# Binder variants against a Coprobacillaceae DUF1292 domain-containing protein

The target was a DUF1292 domain-containing protein from Coprobacillaceae.

Target sequence: MKDTFVLDVDGEEVTCEVILGFTDDATGKEYIIYTDNSSDEDDQLNIYASQVDPKDADNILPIETEEEYAFVQEVLDSMMSEEE

Starting binder sequence: SNKVKLLEREEKDGRIFLRVQAEDGSRFLLEISKISKNHIITAVYLDINGVLKPLGEIVYLNGRWYDVMFAEPDEYYKKIFSELKHFVKEFLAQ

Co-folded model of the target and the binder:
Amino acid sequence: MKDTFVLDVDGEEVTCEVILGFTDDATGKEYIIYTDNSSDEDDQLNIYASQVDPKDADNILPIETEEEYAFVQEVLDSMMSEEE
Amino acid sequence: SNKVKLLEREEKDGRIFLRVQAEDGSRFLLEISKISKNHIITAVYLDINGVLKPLGEIVYLNGRWYDVMFAEPDEYYKKIFSELKHFVKEFLAQ
Repeated sequence: MKDTFVLDVDGEEVTCEVILGFTDDATGKEYIIYTDNSSDEDDQLNIYASQVDPKDADNILPIETEEEYAFVQEVLDSMMSEEE
Repeated sequence: SNKVKLLEREEKDGRIFLRVQAEDGSRFLLEISKISKNHIITAVYLDINGVLKPLGEIVYLNGRWYDVMFAEPDEYYKKIFSELKHFVKEFLAQ
């Protein structure tokens, strides 16, 4: 996945920026944590997590399984702790 | 007034589980884990008739609150996370 990419959300192009890319070595699946540079009510960036499409590195796929969520949540928690 | 109503509270294995309902009738399970006084993680699940779908998490870390969503940017879920975060903040302040 490139450092920036474009999503089509309800007919509008949204430019997104990759914060972190990582791979689950057990499955070979690649994931990204990214932002659309929008902010929440506490002036914090909105952050998202998705799988990178193995067939198209410029495309993302939803995280769908509980095992995937648990792995990604562990990486997110580690990342957030280090930045503080 | 709160837009989110508490339906049920349970504490288990050192974690707090809250079943809540938003104004539109949607139900969520919030699993609060207090890692430390400065690090609290709330896992957010959509509850569809007892089937839980992970949606993301609401994180408190060193005085700041973050939302992490497990889907594309979606204005509905941004709104829901904002409302859930307000609820969690008030719940923890008691």

All structures and binding outcomes below were computed; none was measured experimentally.

## 1. Leu61Arg

Leu61Arg, in binder strand 5, was inferior by the score to the starting design, which remained the reference, the best design so far. Neither was placed reliably on the target, so contacts could not explain the difference.

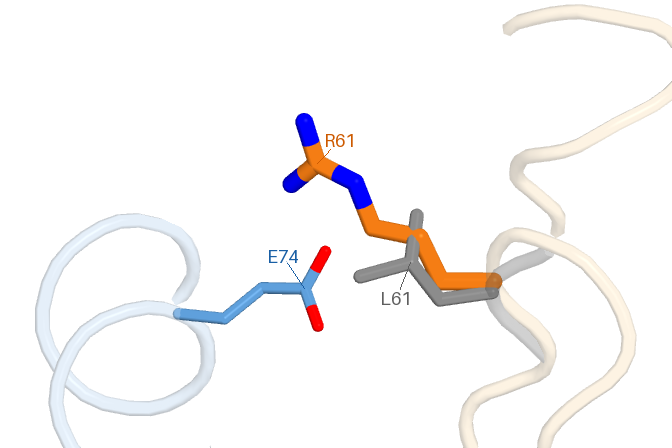
Leu61Arg near target Glu74, with the old binder overlaid on the new pose (old side chain gray, new orange, target residues blue). These views use one predicted model apiece and draw its polar contacts as dashes; the text goes by what most predictions agree on, which may be fewer bonds.

## 2. Glu72Pro

Predicted affinity rose sharply with the loop edit Glu72Pro, and this mutant became the reference. The previously uncertain complex now had a well-defined arrangement, with Pro72 against target Ile60. Proline may have stiffened the loop while removing a negative charge ill suited to a hydrophobic patch on an acidic target.

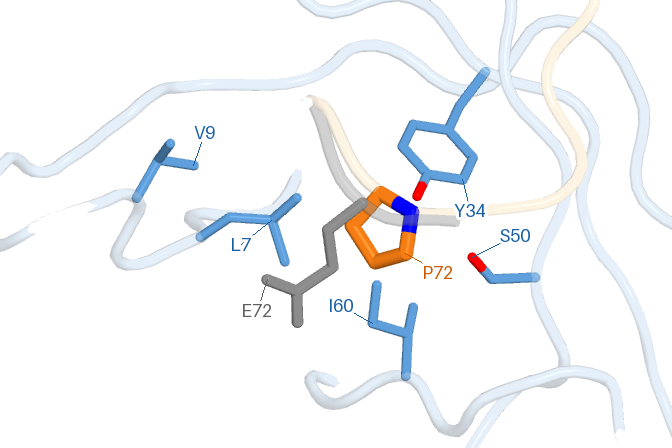
Glu72Pro with target Leu7, Val9, Tyr34, Ser50 and Ile60.

## 3. Glu57Asp and Arg64His

Glu57Asp in strand 5 and Arg64His in strand 6 together gave a mutant inferior by the score. Glu57 had packed against target Leu76, despite the like charge of target Asp77, and Arg64 against target Gln44. Their replacements instead hydrogen-bonded to target Gln73 and Gln44, respectively. Other packing along the target helix also disappeared, possibly outweighing these bonds, but neither edit could be blamed alone.

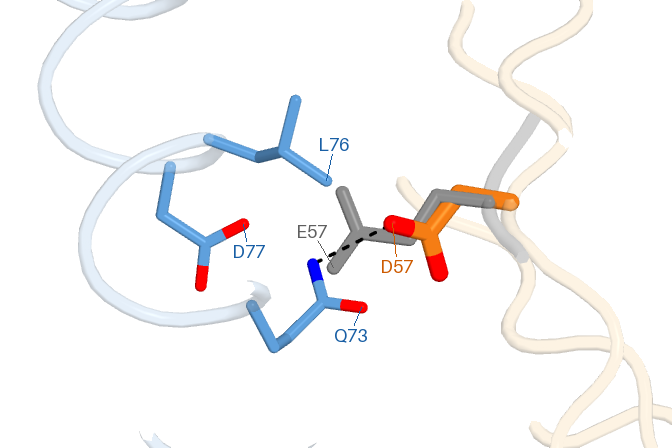
Glu57Asp with target Gln73, Leu76 and Asp77.

## 4. Leu61Arg

When Leu61Arg was repeated with Pro72 present, predicted affinity fell steeply. Leucine had rested against target Met80, Glu83 and Glu84. Arginine formed salt bridges with target Asp77 and Glu84 and a hydrogen bond to Ser81, while binder His39, Ile41 and Glu57 lost packing. Complementary charge apparently could not replace a compact hydrophobic fit.

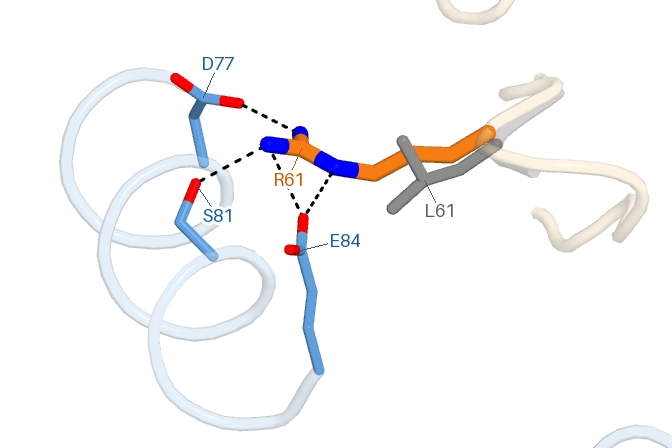
Leu61Arg with target Asp77, Ser81 and Glu84, the old binder overlaid on the new pose.

## 5. Val59Ile

Val59Ile, in strand 5, left predicted affinity essentially unchanged and was not retained. Isoleucine kept valine's contact with target Met80 and also reached Leu76, while binder Arg64 lost its packing against target Gln44. Either branched hydrophobic side chain seemed acceptable.

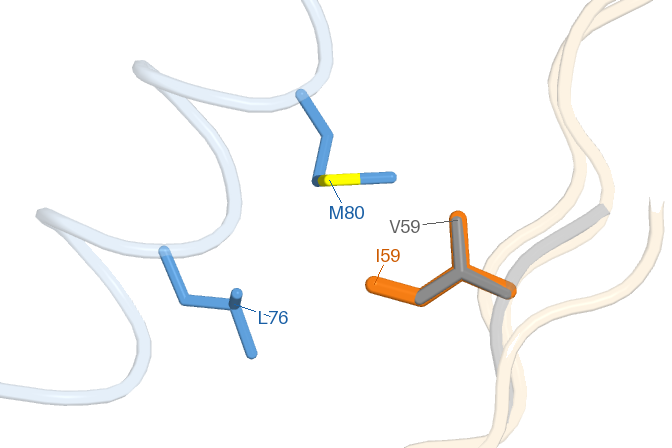
Val59Ile with target Leu76 and Met80.

## 6. Glu57Ala and Val68Glu

The mutant combining Glu57Ala and Val68Glu was far inferior by the score and could not be positioned reliably. Glu57 had contacted target Leu76, and Val68, in strand 6, had lain against target Ile47 and Leu76. A carboxylate among those hydrophobic residues was plausibly costly, although shortening Glu57 may also have contributed.

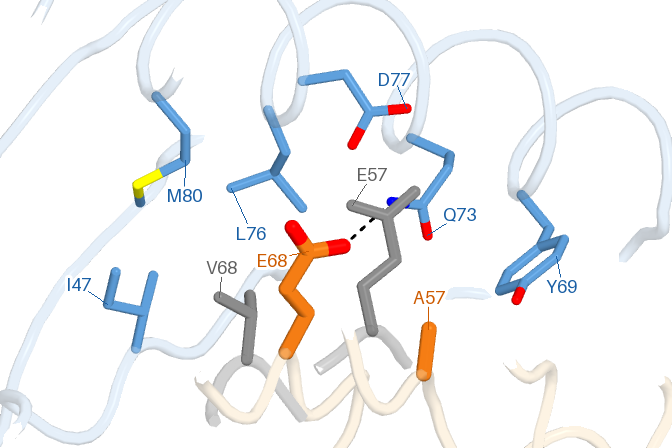
Val68Glu and Glu57Ala with target Ile47, Tyr69, Gln73, Leu76, Asp77 and Met80.

## 7. Tyr66Leu

A large fall in predicted affinity followed Tyr66Leu in strand 6. Leucine still touched target Gln44 and Met80, as tyrosine had, but binder Val59 lost contact with Met80. The aromatic ring may have supported neighbouring packing, though the contacts hardly explained so large an effect.

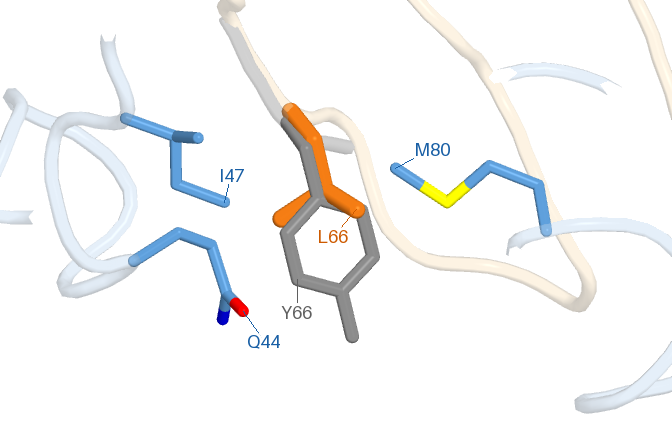
Tyr66Leu with target Gln44, Ile47 and Met80.

## 8. Phe70Ile

The loop edit Phe70Ile proved far inferior by the score. Phenylalanine had spanned target Ala49 and the target helix residues Tyr69, Val72, Gln73 and Leu76; isoleucine met only target Ile63 and Tyr69. Binder Gly56 and Asn62 gained hydrogen bonds, but His39, Glu57 and Arg64 lost packing. The smaller side chain probably could not fill the ring's place.

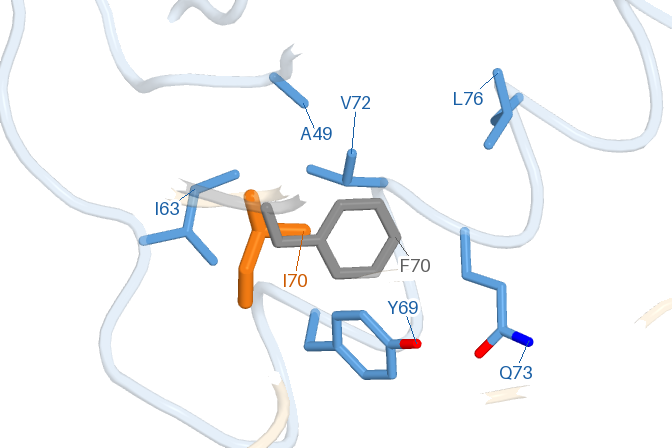
Phe70Ile with target Ala49, Ile63, Tyr69, Val72, Gln73 and Leu76.

## 9. Lys89Arg

Predicted affinity fell with Lys89Arg in binder helix 1. Both side chains formed a salt bridge with target Asp42, while binder Tyr66 shifted from target Gln44 to Ile47. With the charge pairing preserved, the contacts offered no clear cause.

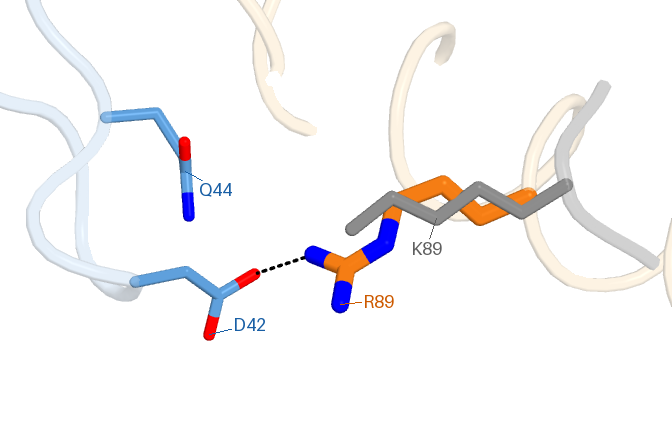
Lys89Arg with target Asp42 and Gln44.

## 10. Lys78Gly

Lys78Gly, also in helix 1, made the binder far inferior by the score. Lysine's salt bridge to target Asp36 and hydrogen bond to target Ser38 vanished, and glycine made no persistent contact. Binder Tyr66, Met69 and Phe70 lost some packing, although Ala71 gained a backbone hydrogen bond with target Ala49. Glycine likely removed an electrostatic anchor and may have loosened the helix.

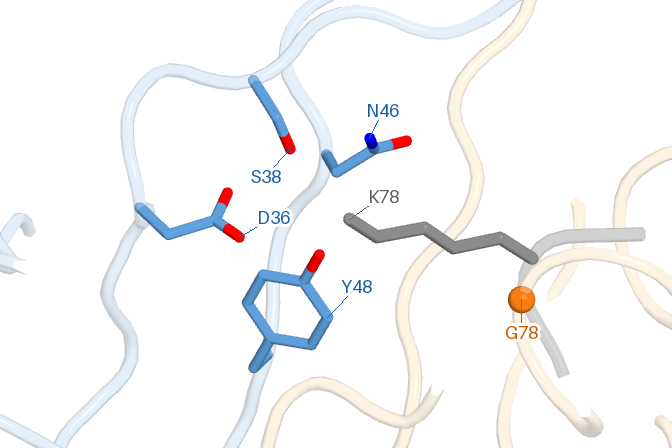
Lys78Gly with target Asp36, Ser38, Asn46 and Tyr48.

## 11. Trp65Tyr

With Trp65Tyr in strand 6, predicted affinity fell. Tryptophan had only grazed target Asp40, Asp42 and Gln44, and tyrosine still brushed Asp40 and Gln44. The cost may have been indirect, since binder Arg64 lost packing against target Gln44, as did Phe70 against target Gln73 and Leu76.

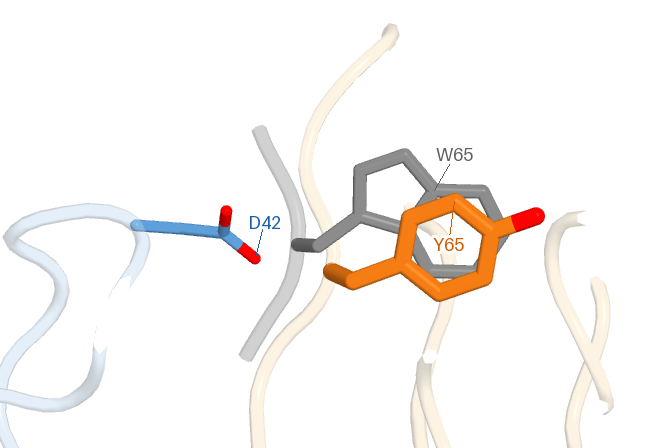
Trp65Tyr with target Asp42.

## 12. Phe70Ser

Phe70Ser caused a steep fall in predicted affinity. The ring had lain between target Ala49 and the target helix, and with small, polar serine the binder had no dependable placement. Like the isoleucine mutant, this suggested a need for a large hydrophobic surface here.

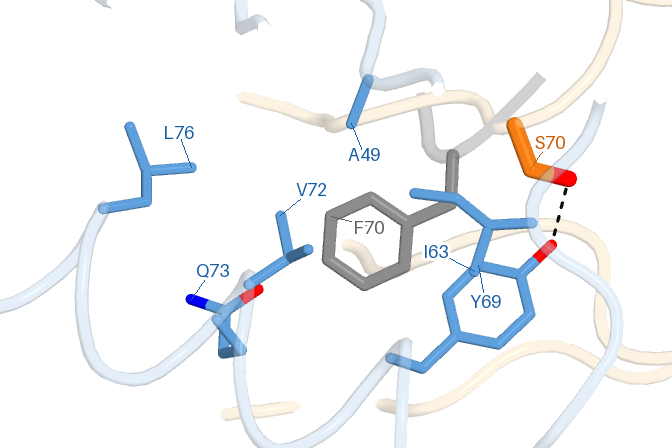
Phe70Ser with target Ala49, Ile63, Tyr69, Val72, Gln73 and Leu76.

## 13. Asn62His

By the score, the loop edit Asn62His was inferior to the reference. Asparagine had lightly touched target Glu83 and Glu84, whereas histidine packed against Glu84. Binder Phe70 meanwhile lost contact with target Leu76, perhaps a poor exchange for a peripheral gain.

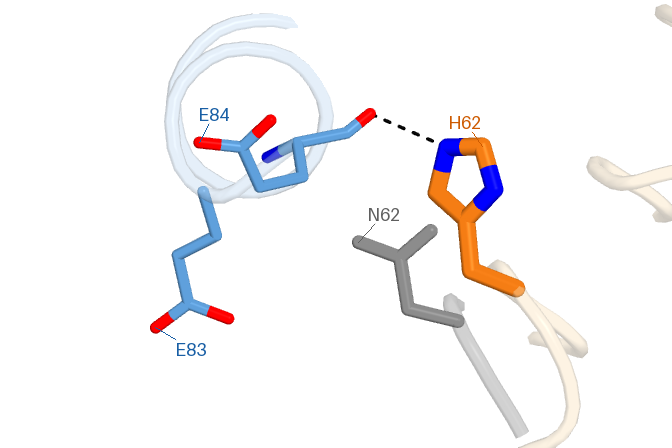
Asn62His with target Glu83 and Glu84.

## 14. Pro54Met

Predicted affinity fell when Pro54Met was introduced in strand 5. Methionine retained proline's packing against target Tyr69 and extended to target Gln73. The added contact brought no net benefit and left the decline unexplained.

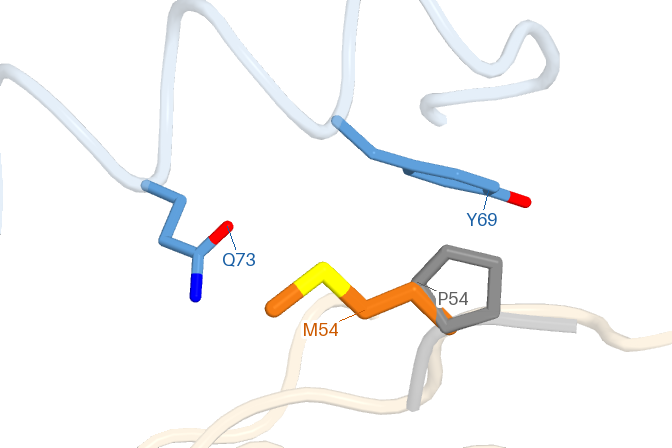
Pro54Met with target Tyr69 and Gln73.

## 15. Leu61Phe

The Leu61Phe mutant was far inferior by the score. Phenylalanine kept contact with target Met80 but exchanged target Glu83 and Glu84 for Ser81, and binder Glu57, Arg64 and Tyr66 lost packing. As with arginine, a side chain larger than leucine seemed to disturb the surrounding fit.

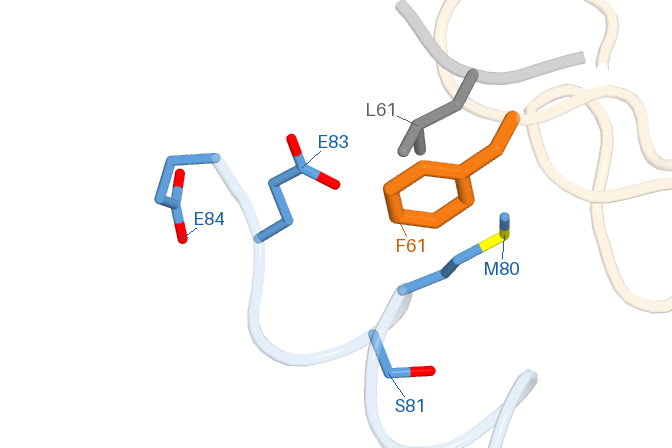
Leu61Phe with target Met80, Ser81, Glu83 and Glu84.

## 16. Ile41Lys and Ala71Gly

With Ile41Lys in strand 4 and Ala71Gly in a loop, predicted affinity rose, and both edits entered the reference. Lys41 kept isoleucine's packing against target Asp77 and added a salt bridge to it. Ala71 had only skimmed target Tyr34, Tyr48 and Ala49, whereas the Gly71 backbone hydrogen-bonded to Tyr34 and to the backbone of Ala49. Binder Glu57, Tyr66 and Pro72 lost some packing. Charge pairing, backbone freedom or both could have produced the gain.

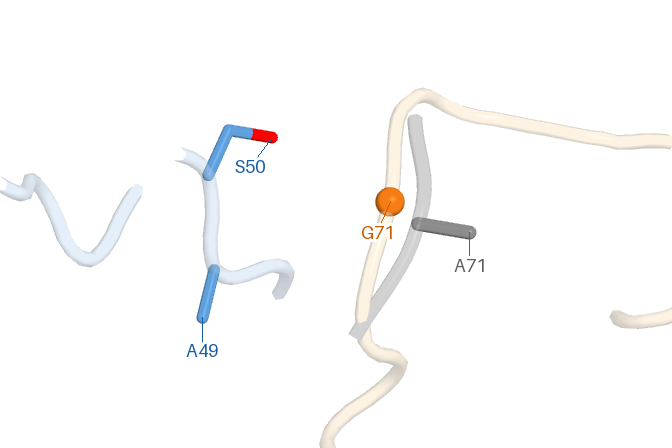
Ala71Gly with target Ala49 and Ser50.

## 17. Lys85Arg

Lys85Arg, in helix 1, was superior by the score and was carried forward. Arginine preserved lysine's salt bridges with target Asp40 and Asp42 and added packing against target Gln44. Binder Trp65 gained contact with Gln44 and backbone pairing with target Leu45, and Glu57 regained target Leu76, although Phe70 lost target Ala49 and Gly71 its bond to target Tyr34. The broader guanidinium group may have seated the acidic loop better.

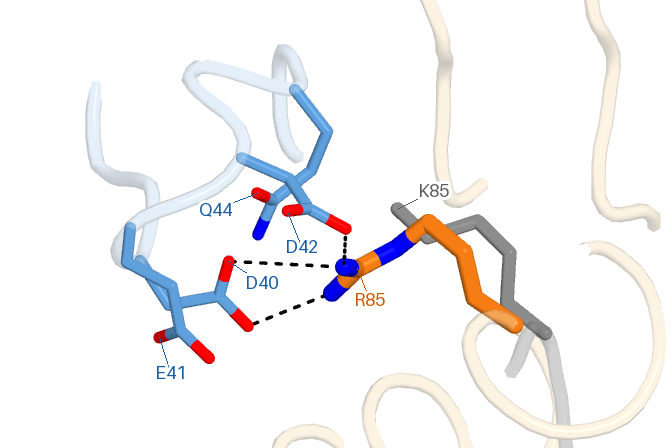
Lys85Arg with target Asp40, Glu41, Asp42 and Gln44.

## 18. Pro54Ile and Leu61Val

Pro54Ile with Leu61Val was about level with the reference by the score, and neither edit was kept. Ile54 added target Gln73 to proline's contact with target Tyr69, while Val61 preserved leucine's packing against target Met80, Glu83 and Glu84. A compact aliphatic residue seemed sufficient at position 61, though the edits could have offset each other.

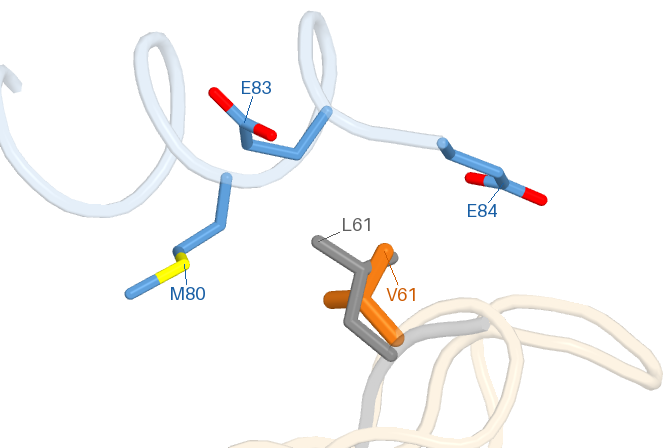
Leu61Val with target Met80, Glu83 and Glu84.

## 19. Arg64Lys

Predicted affinity held roughly steady with Arg64Lys, and the reference stood. Arginine had made only glancing contact with target Asp43 and Leu45; lysine packed against Asp43. Either positive side chain appeared to suit this acidic edge.

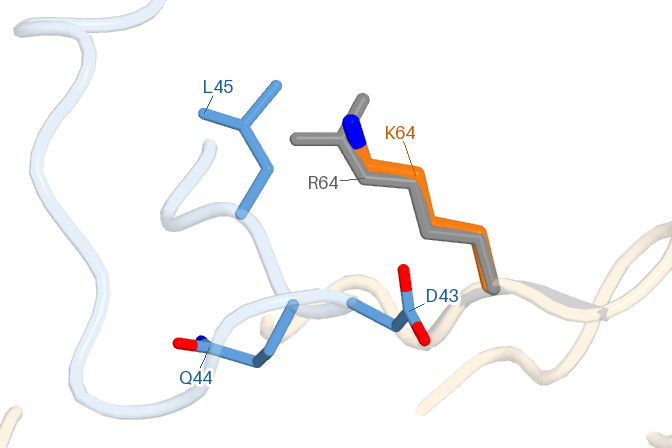
Arg64Lys with target Asp43, Gln44 and Leu45.

## Overall design and target preferences

The best design carried Ile41Lys, Ala71Gly, Glu72Pro and Lys85Arg. It was far superior to the start by the score, with a confidently predicted interface.

Final binder sequence: SNKVKLLEREEKDGRIFLRVQAEDGSRFLLEISKISKNHIKTAVYLDINGVLKPLGEIVYLNGRWYDVMFGPPDEYYKKIFSELRHFVKEFLAQ

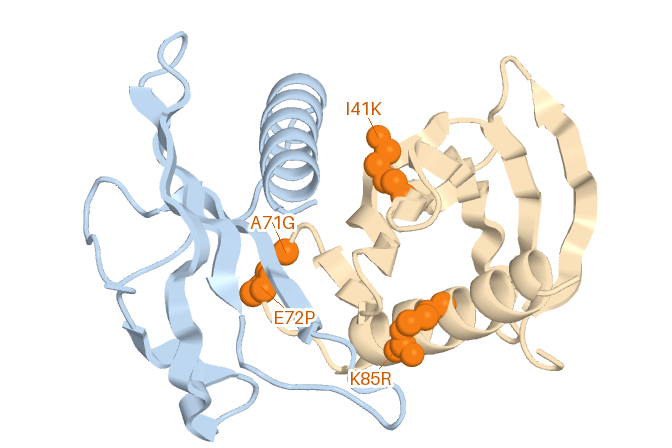
The final complex, with the target pale blue, the binder pale orange and side chains differing from the start as orange spheres.

The predictions favored a binder whose strand 6 and following loop paired, backbone to backbone, with target Leu45, Ile47 and Ala49, with proline at binder position 72. Beside this pairing, they favored hydrophobic cover for the target helix: aromatic rings at binder positions 66 and 70, and compact aliphatic side chains at 59, 61 and probably 68. Positive binder residues matched the surrounding target acids: Lys78 with Asp36, Arg85 with Asp40 and Asp42, and Lys89 with Asp42. Binder Lys41, facing target Asp77, was favored jointly with Gly71.

The predictions argued against smaller, nonaromatic residues at binder positions 66 and 70, bulky ones at 61, glycine at 78 and probably negative charge at 68 and 72. They also preferred Trp65 to tyrosine, Asn62 to histidine, Pro54 to methionine and Lys89 to arginine, so neither a conservative edit nor an extra contact guaranteed higher predicted affinity.